The target is an amino acid racemase from Flavobacteriaceae, possibly a single domain: MKTSKTIGLIGGMSWESSKLYYELINKRINEVLGGSHSAKIIMVSVDFAEIEKLTFEGDWDSIGAIMARSAWQLERAGADIIVLCTNLIHLVSDAIKEHVSIPFLHIAEATGDAIREKKLKKVLLLGTKFTIIC

The starting design is a 64-residue minibinder: SRRMSEEEMQMQLLLAAVIFEVMKRQGRAAGPDAVPIYPPEDVDPEDVARLRREVREIAREILQ

Folding the sequences together gives this model.
Amino acid sequence: MKTSKTIGLIGGMSWESSKLYYELINKRINEVLGGSHSAKIIMVSVDFAEIEKLTFEGDWDSIGAIMARSAWQLERAGADIIVLCTNLIHLVSDAIKEHVSIPFLHIAEATGDAIREKKLKKVLLLGTKFTIIC
Amino acid sequence: SRRMSEEEMQMQLLLAAVIFEVMKRQGRAAGPDAVPIYPPEDVDPEDVARLRREVREIAREILQ
């Protein structure tokens, strides 16, 4: 494995969960490379209170915009791959992919929350797109 | 479509393993297929299929 790749993290949902991603990524990189090797990481950590408020209000457009902006910032900063450090936001993953050209990973919920998935599809079908200033 | 390099494959596997381990610690790992893999859209489907198989193997090891 080459050490040149930089990992972008979208975290803060929650910060406690996000530190597990940070810890485990570094642990596995160090296991592979040995010595004092660690991961190259850039993190955008959002304000969880803001995400919770928007989730309660069902404002998926605003949540998607925050995620897309975060992904754009990471790509511009030099991230080679983006990891979404939450399993609550998989419904907006398509918006993130639309705004970046680098690989994107997220945790999908195994529960199959059909109501949240239907809401995301309705928003996308209405043609709402987040604008990224490149 | 393009082939995924071995370095890229290993990075994807590493991150998938981390995601699964976080899910397990949070009580959300429903089985070896709990972690979705989203490689770049231009990647050869054969490489995506290999990635999915290898992620499943890693998840099984973590569950043991």

The binder's first helix lies across a hydrophobic patch formed by target Ile7, Tyr21, Leu24, Ile25, Ile81, Val83, Leu105 and Ile107. A short binder strand sits near target Pro103 to Ala108. All structures and outcomes here are computer predictions, with no binding measured.

## Step 1

Problem: What happens on changing the binder's glutamate 8 to lysine and proline 36 to valine?

Solution: A predicted gain, and this becomes the current lead. Val36 forms a backbone hydrogen bond with target His106, while binder Ile37 now packs against target Leu105. Valine has the backbone NH that proline lacks, which probably favors strand pairing. Lys8 only grazes the target, though its contribution cannot be separated.

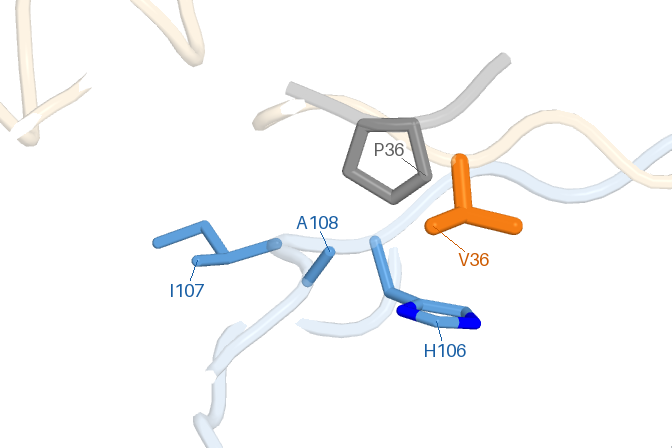
Proline 36 to valine beside target His106, Ile107 and Ala108, with the old side chain gray, the new one orange and target residues blue. Here and below, any dashes link polar atoms that lie close in one sampled model; the text follows the consensus of the predictions, so the two can differ.

## Step 2

Problem: How does the current lead respond to arginine 2 to leucine and methionine 23 to phenylalanine?

Solution: The prediction is essentially unchanged, so the lead stays. Binder position 2 makes no lasting contact either way. Phe23 keeps methionine's contact with target Ile107 and adds Glu109, but binder Tyr38 loses a hydrogen bond to target His106.

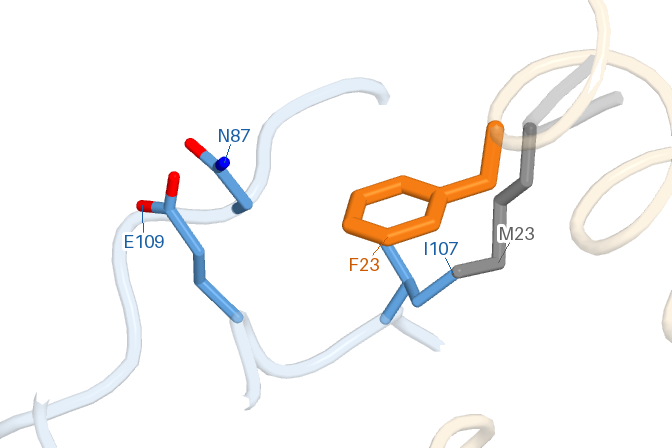
Methionine 23 to phenylalanine near target Asn87, Ile107 and Glu109.

## Step 3

Problem: What about glutamate 21 to valine with arginine 25 to tryptophan?

Solution: A large predicted loss. These helix positions previously rested on target Leu24 and Leu20. The binder now docks differently, with Trp25 against target Lys5, Asp80 and Ile81. Two new hydrophobic side chains may favor a competing placement.

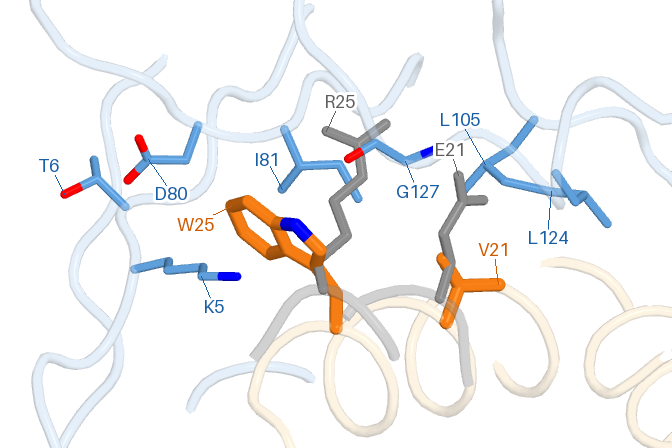
Arginine 25 to tryptophan and glutamate 21 to valine, with the old binder overlaid on the new pose, near target Lys5, Asp80, Ile81 and Leu105.

## Step 4

Problem: What follows from alanine 16 to phenylalanine and valine 35 to arginine?

Solution: This is expected to hurt badly, and no reliable docking emerges. Both original residues only brush target Leu105, so lost contacts explain little. The larger side chains might disturb how the binder's helix and strand fit together.

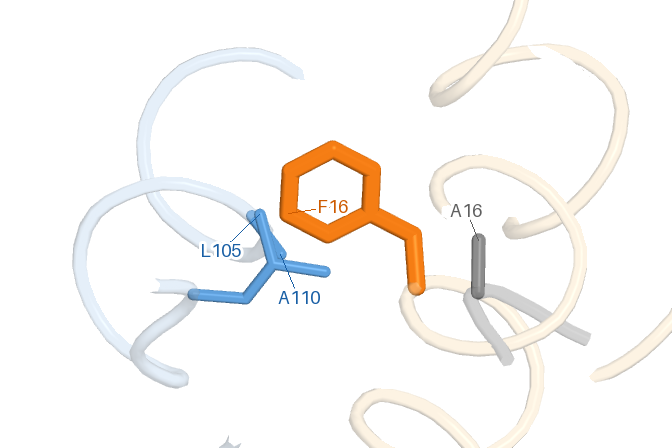
Alanine 16 to phenylalanine near target Leu105 and Ala110.

## Step 5

Problem: How do arginine 28 to tyrosine and isoleucine 37 to valine fare?

Solution: The predicted loss is large, with the binder's placement uncertain. Its loop residue Arg28 had only glancing contact with target Asn87 and Ile107, whereas its Ile37 packed against target Leu105. Valine, one carbon shorter, may weaken that packing.

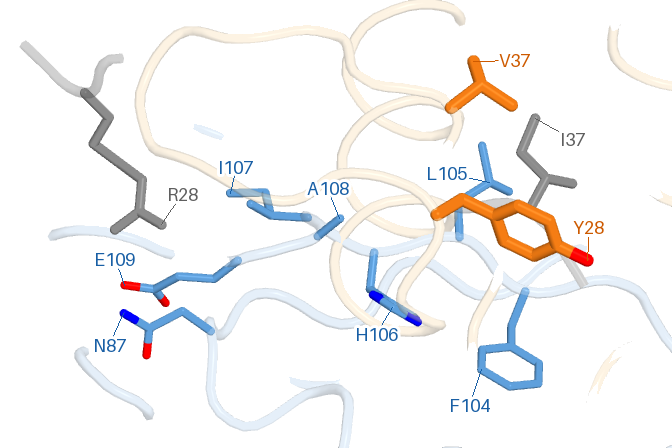
Isoleucine 37 to valine and arginine 28 to tyrosine, overlaid on the earlier pose, near target Asn87, Leu105 and Ile107.

## Step 6

Problem: What is the effect of isoleucine 19 to asparagine with glutamate 21 to tryptophan?

Solution: The pair is expected to hurt greatly. Ile19 covered target Val83, Leu105 and Ile107, but Asn19 instead hydrogen-bonds to target Tyr21 and Asn87. Trp21 still meets target Leu24. The binder shifts, and its Met11 loses target Ile7 and Ile29. A polar amide probably suits this greasy patch poorly, though tryptophan may share responsibility.

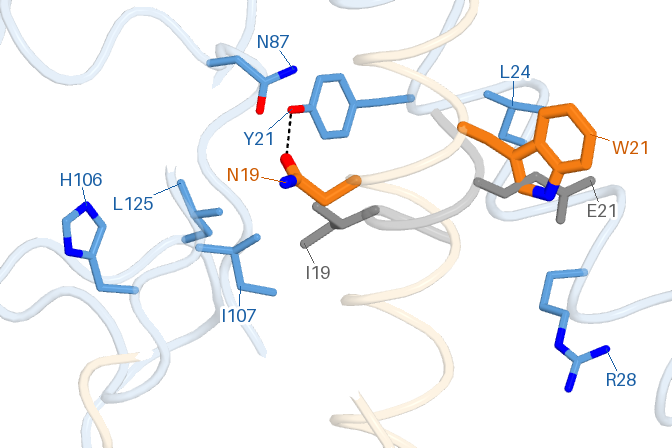
Isoleucine 19 to asparagine and glutamate 21 to tryptophan near target Tyr21, Leu24, Asn87 and Ile107.

## Step 7

Problem: What if we change glutamate 21 to leucine and valine 36 to leucine?

Solution: A large predicted loss leaves no dependable pose. In the lead, Glu21 rests on target Leu24, and Val36 pairs with target His106. Leucine removes a charge at the first position and favors strands less than valine at the second. Either could matter.

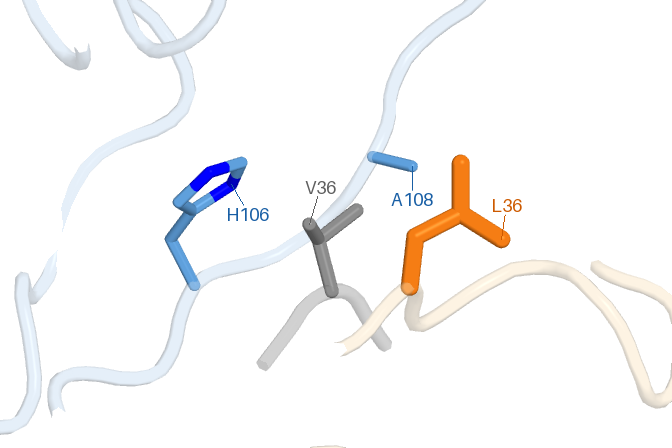
Valine 36 to leucine, overlaid on the earlier pose, beside target His106 and Ala108.

## Step 8

Problem: What comes of glutamine 12 to phenylalanine and valine 22 to threonine?

Solution: These substitutions are expected to hurt. Phe12 adds target Ile81 and Leu105 to glutamine's Pro103 contact, and Thr22 retains target Leu20 and Tyr21. However, binder Met11 and Val36 each lose a contact. The ring may crowd the helix, or threonine's hydroxyl may sit poorly among nonpolar neighbors.

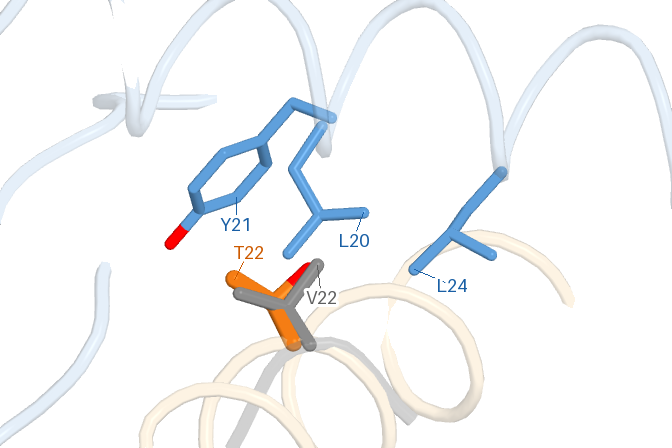
Valine 22 to threonine beside target Leu20, Tyr21 and Leu24.

## Step 9

Problem: How does isoleucine 19 to alanine perform alongside proline 45 to aspartate?

Solution: The predicted effect is neutral, and the lead is retained. Ala19 keeps target Ile107 but gives up Val83 and Leu105. Position 45, in the binder's second helix, has no persistent target contact. Set against step 6, this suggests that position 19 tolerates shrinking better than polarity.

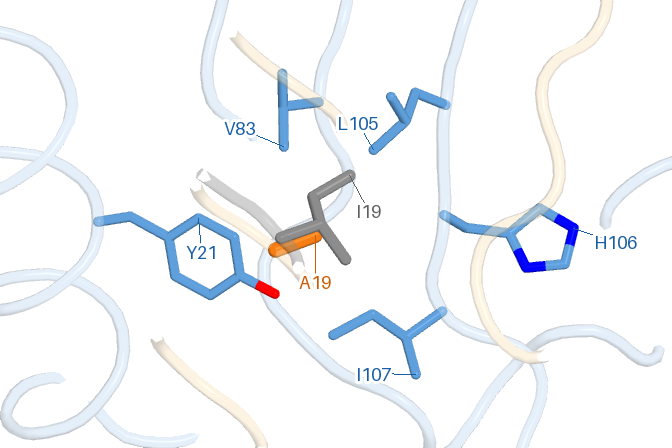
Isoleucine 19 to alanine near target Val83, Leu105 and Ile107.

## Step 10

Problem: What do leucine 15 to methionine and proline 40 to asparagine do?

Solution: They bring a large predicted loss. Leu15 nestled among target Ile7, Ile25, Ile81 and Val83, but Met15 reaches only Ile25 and Val83. Branched leucine seems to fill this hollow better. Meanwhile, loop residue Asn40 abandons proline's packing on target Pro103 and just skims Lys97.

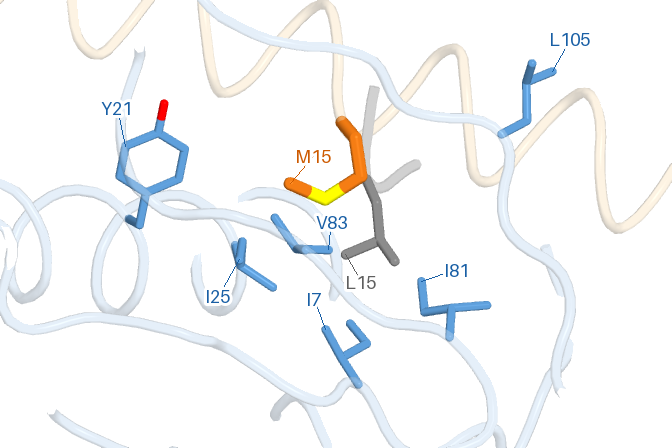
Leucine 15 to methionine among target Ile7, Ile25, Ile81 and Val83.

## Step 11

Problem: What results from alanine 16 to serine and tyrosine 38 to asparagine?

Solution: Expect this to hurt severely, with no trustworthy placement. Tyr38 packed against target Ser93, Phe104 and His106, hydrogen-bonded to Ser93 and His106, and paired with Phe104's backbone. Asparagine lacks its ring and reach. That is the likelier cause, although serine at the lightly contacting position 16 may contribute.

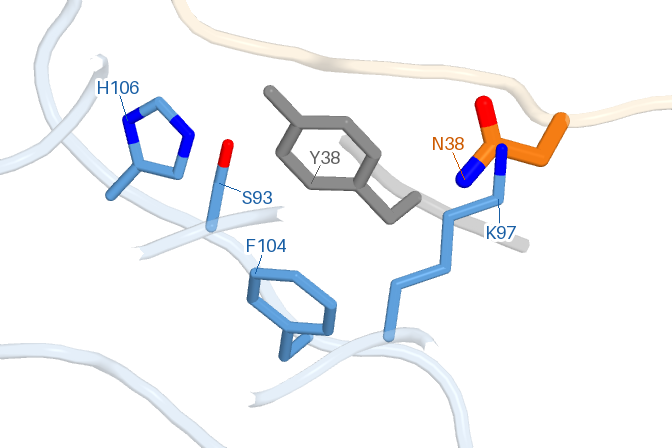
Tyrosine 38 to asparagine, overlaid on the earlier pose, near target Ser93, Lys97, Phe104 and His106.

## Step 12

Problem: How does alanine 17 to isoleucine combine with valine 36 to leucine?

Solution: The result is a predicted loss. Ile17 still meets target Arg28, and Leu36 preserves valine's contacts with target His106 and Ala108. Binder Glu21 slips off target Leu24, but the contacts otherwise explain little. Leu36 can evidently pair, so step 7's outcome probably also involves position 21.

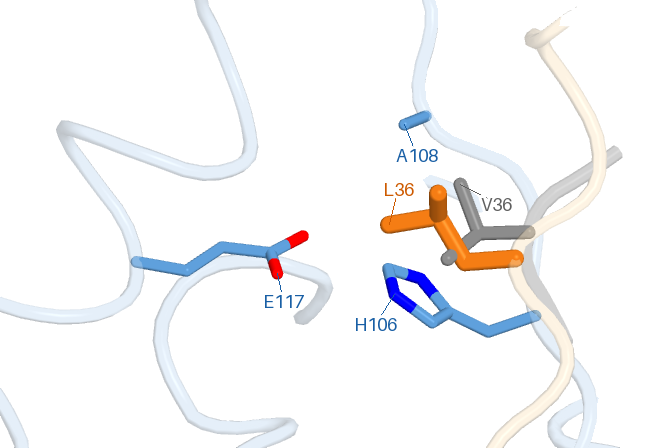
Valine 36 to leucine beside target His106 and Ala108.

## Step 13

Problem: What happens with glutamate 21 to lysine and methionine 23 to glycine?

Solution: This is expected to hurt. Contacts with target Leu24 and Ile107, respectively, fade, and binder Ala17 loses target Arg28. Lysine brings positive charge near that arginine, while glycine removes a side chain and may loosen the helix.

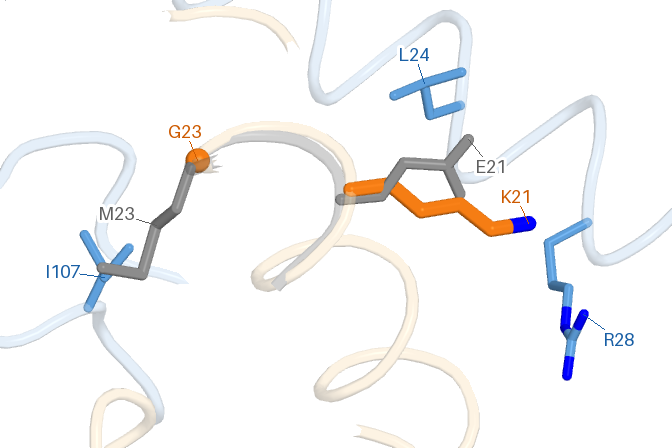
Glutamate 21 to lysine and methionine 23 to glycine near target Leu24, Arg28 and Ile107.

## Step 14

Problem: What about glutamine 12 to threonine with proline 39 to leucine?

Solution: A predicted gain makes this the current lead. Thr12 leaves target Pro103 and lightly touches Ile81 and Leu105. In the loop after the binder's strand, Leu39 packs against target Pro103, which proline only grazed. This nonpolar contact plausibly helps, but neither substitution is tested alone.

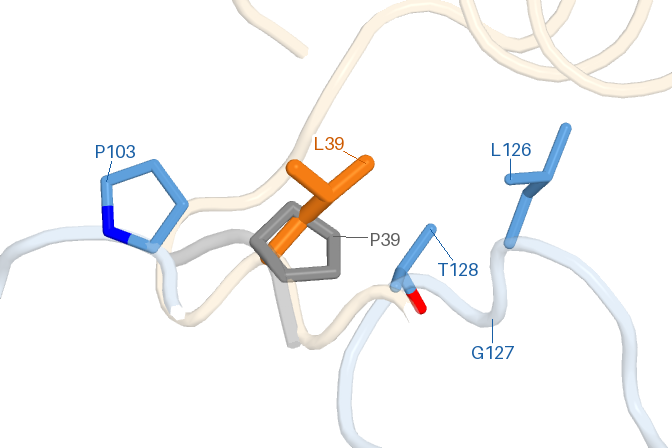
Proline 39 to leucine beside target Pro103.

## Step 15

Problem: How does the current lead take valine 22 to leucine and leucine 39 to histidine?

Solution: The predicted loss is severe, and the docking becomes unreliable. Val22 fitted against target Leu20 and Tyr21, where leucine may be too bulky. Histidine is a more polar partner for target Pro103 than Leu39 was.

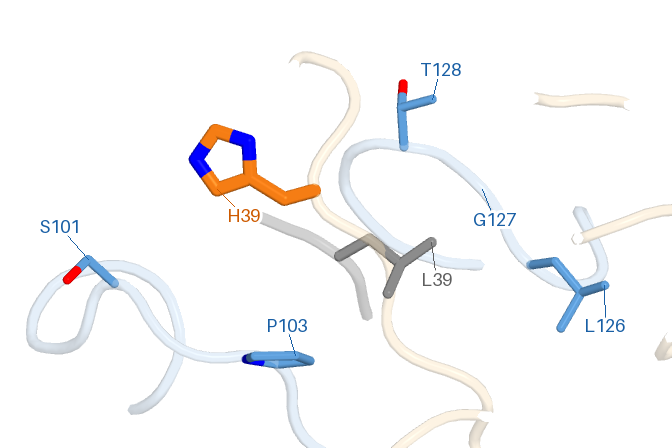
Leucine 39 to histidine, overlaid on the earlier pose, near target Ser101 and Pro103.

## Step 16

Problem: What follows from arginine 25 to phenylalanine and isoleucine 37 to valine?

Solution: Both together are expected to hurt greatly, with no convincing pose. Binder Arg25 packed on target Leu20, despite lying near the like-charged target Lys27, and binder Ile37 packed on target Leu105. Each substitution echoes an earlier loss, an aromatic at 25 in step 3 and Val37 in step 5, so both are suspect.

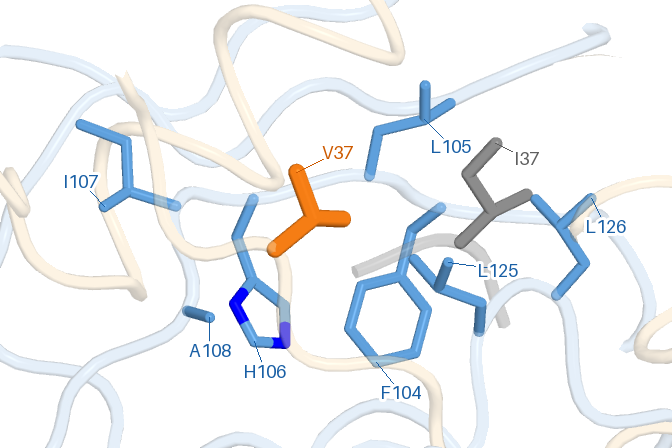
Isoleucine 37 to valine, overlaid on the earlier pose, beside target Phe104, Leu105 and His106.

The best design comes from step 14 and carries Lys8, Thr12, Val36 and Leu39, a large predicted gain over the start with a confidently modelled interface: SRRMSEEKMQMTLLLAAVIFEVMKRQGRAAGPDAVVIYLPEDVDPEDVARLRREVREIAREILQ

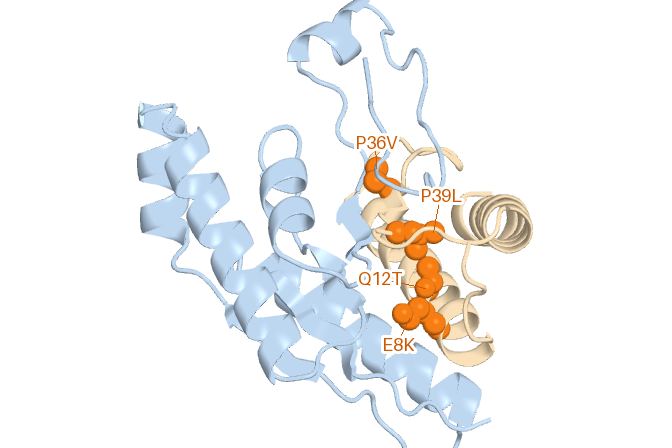
The final complex, target pale blue and binder pale orange, with side chains that differ from the start shown as orange spheres.

The predictions favor a binder that combines a hydrophobic helix face with a paired strand, although every inference rests on substitutions made two at a time. On the helix, Met11, Leu15, Val18 and Val22 cover the target from Ile7 to Leu20, Tyr21 and Ile25. Position 19 accepts isoleucine or alanine, and position 23 methionine or phenylalanine. Binder Glu21 forms a salt bridge with target Arg28 in the final model, and every variant replacing it fares worse.

Along the strand, the models favor Val36 pairing with target His106, Ile37 against Leu105, and Tyr38 for its ring and hydrogen bonding at target Ser93 and Phe104. Binder Leu39 and Pro40 then cover target Pro103. They argue against polar replacements at 19, 22, 39 and 40, aromatics at 12, 16 and 25, and smaller side chains at 37 and 38.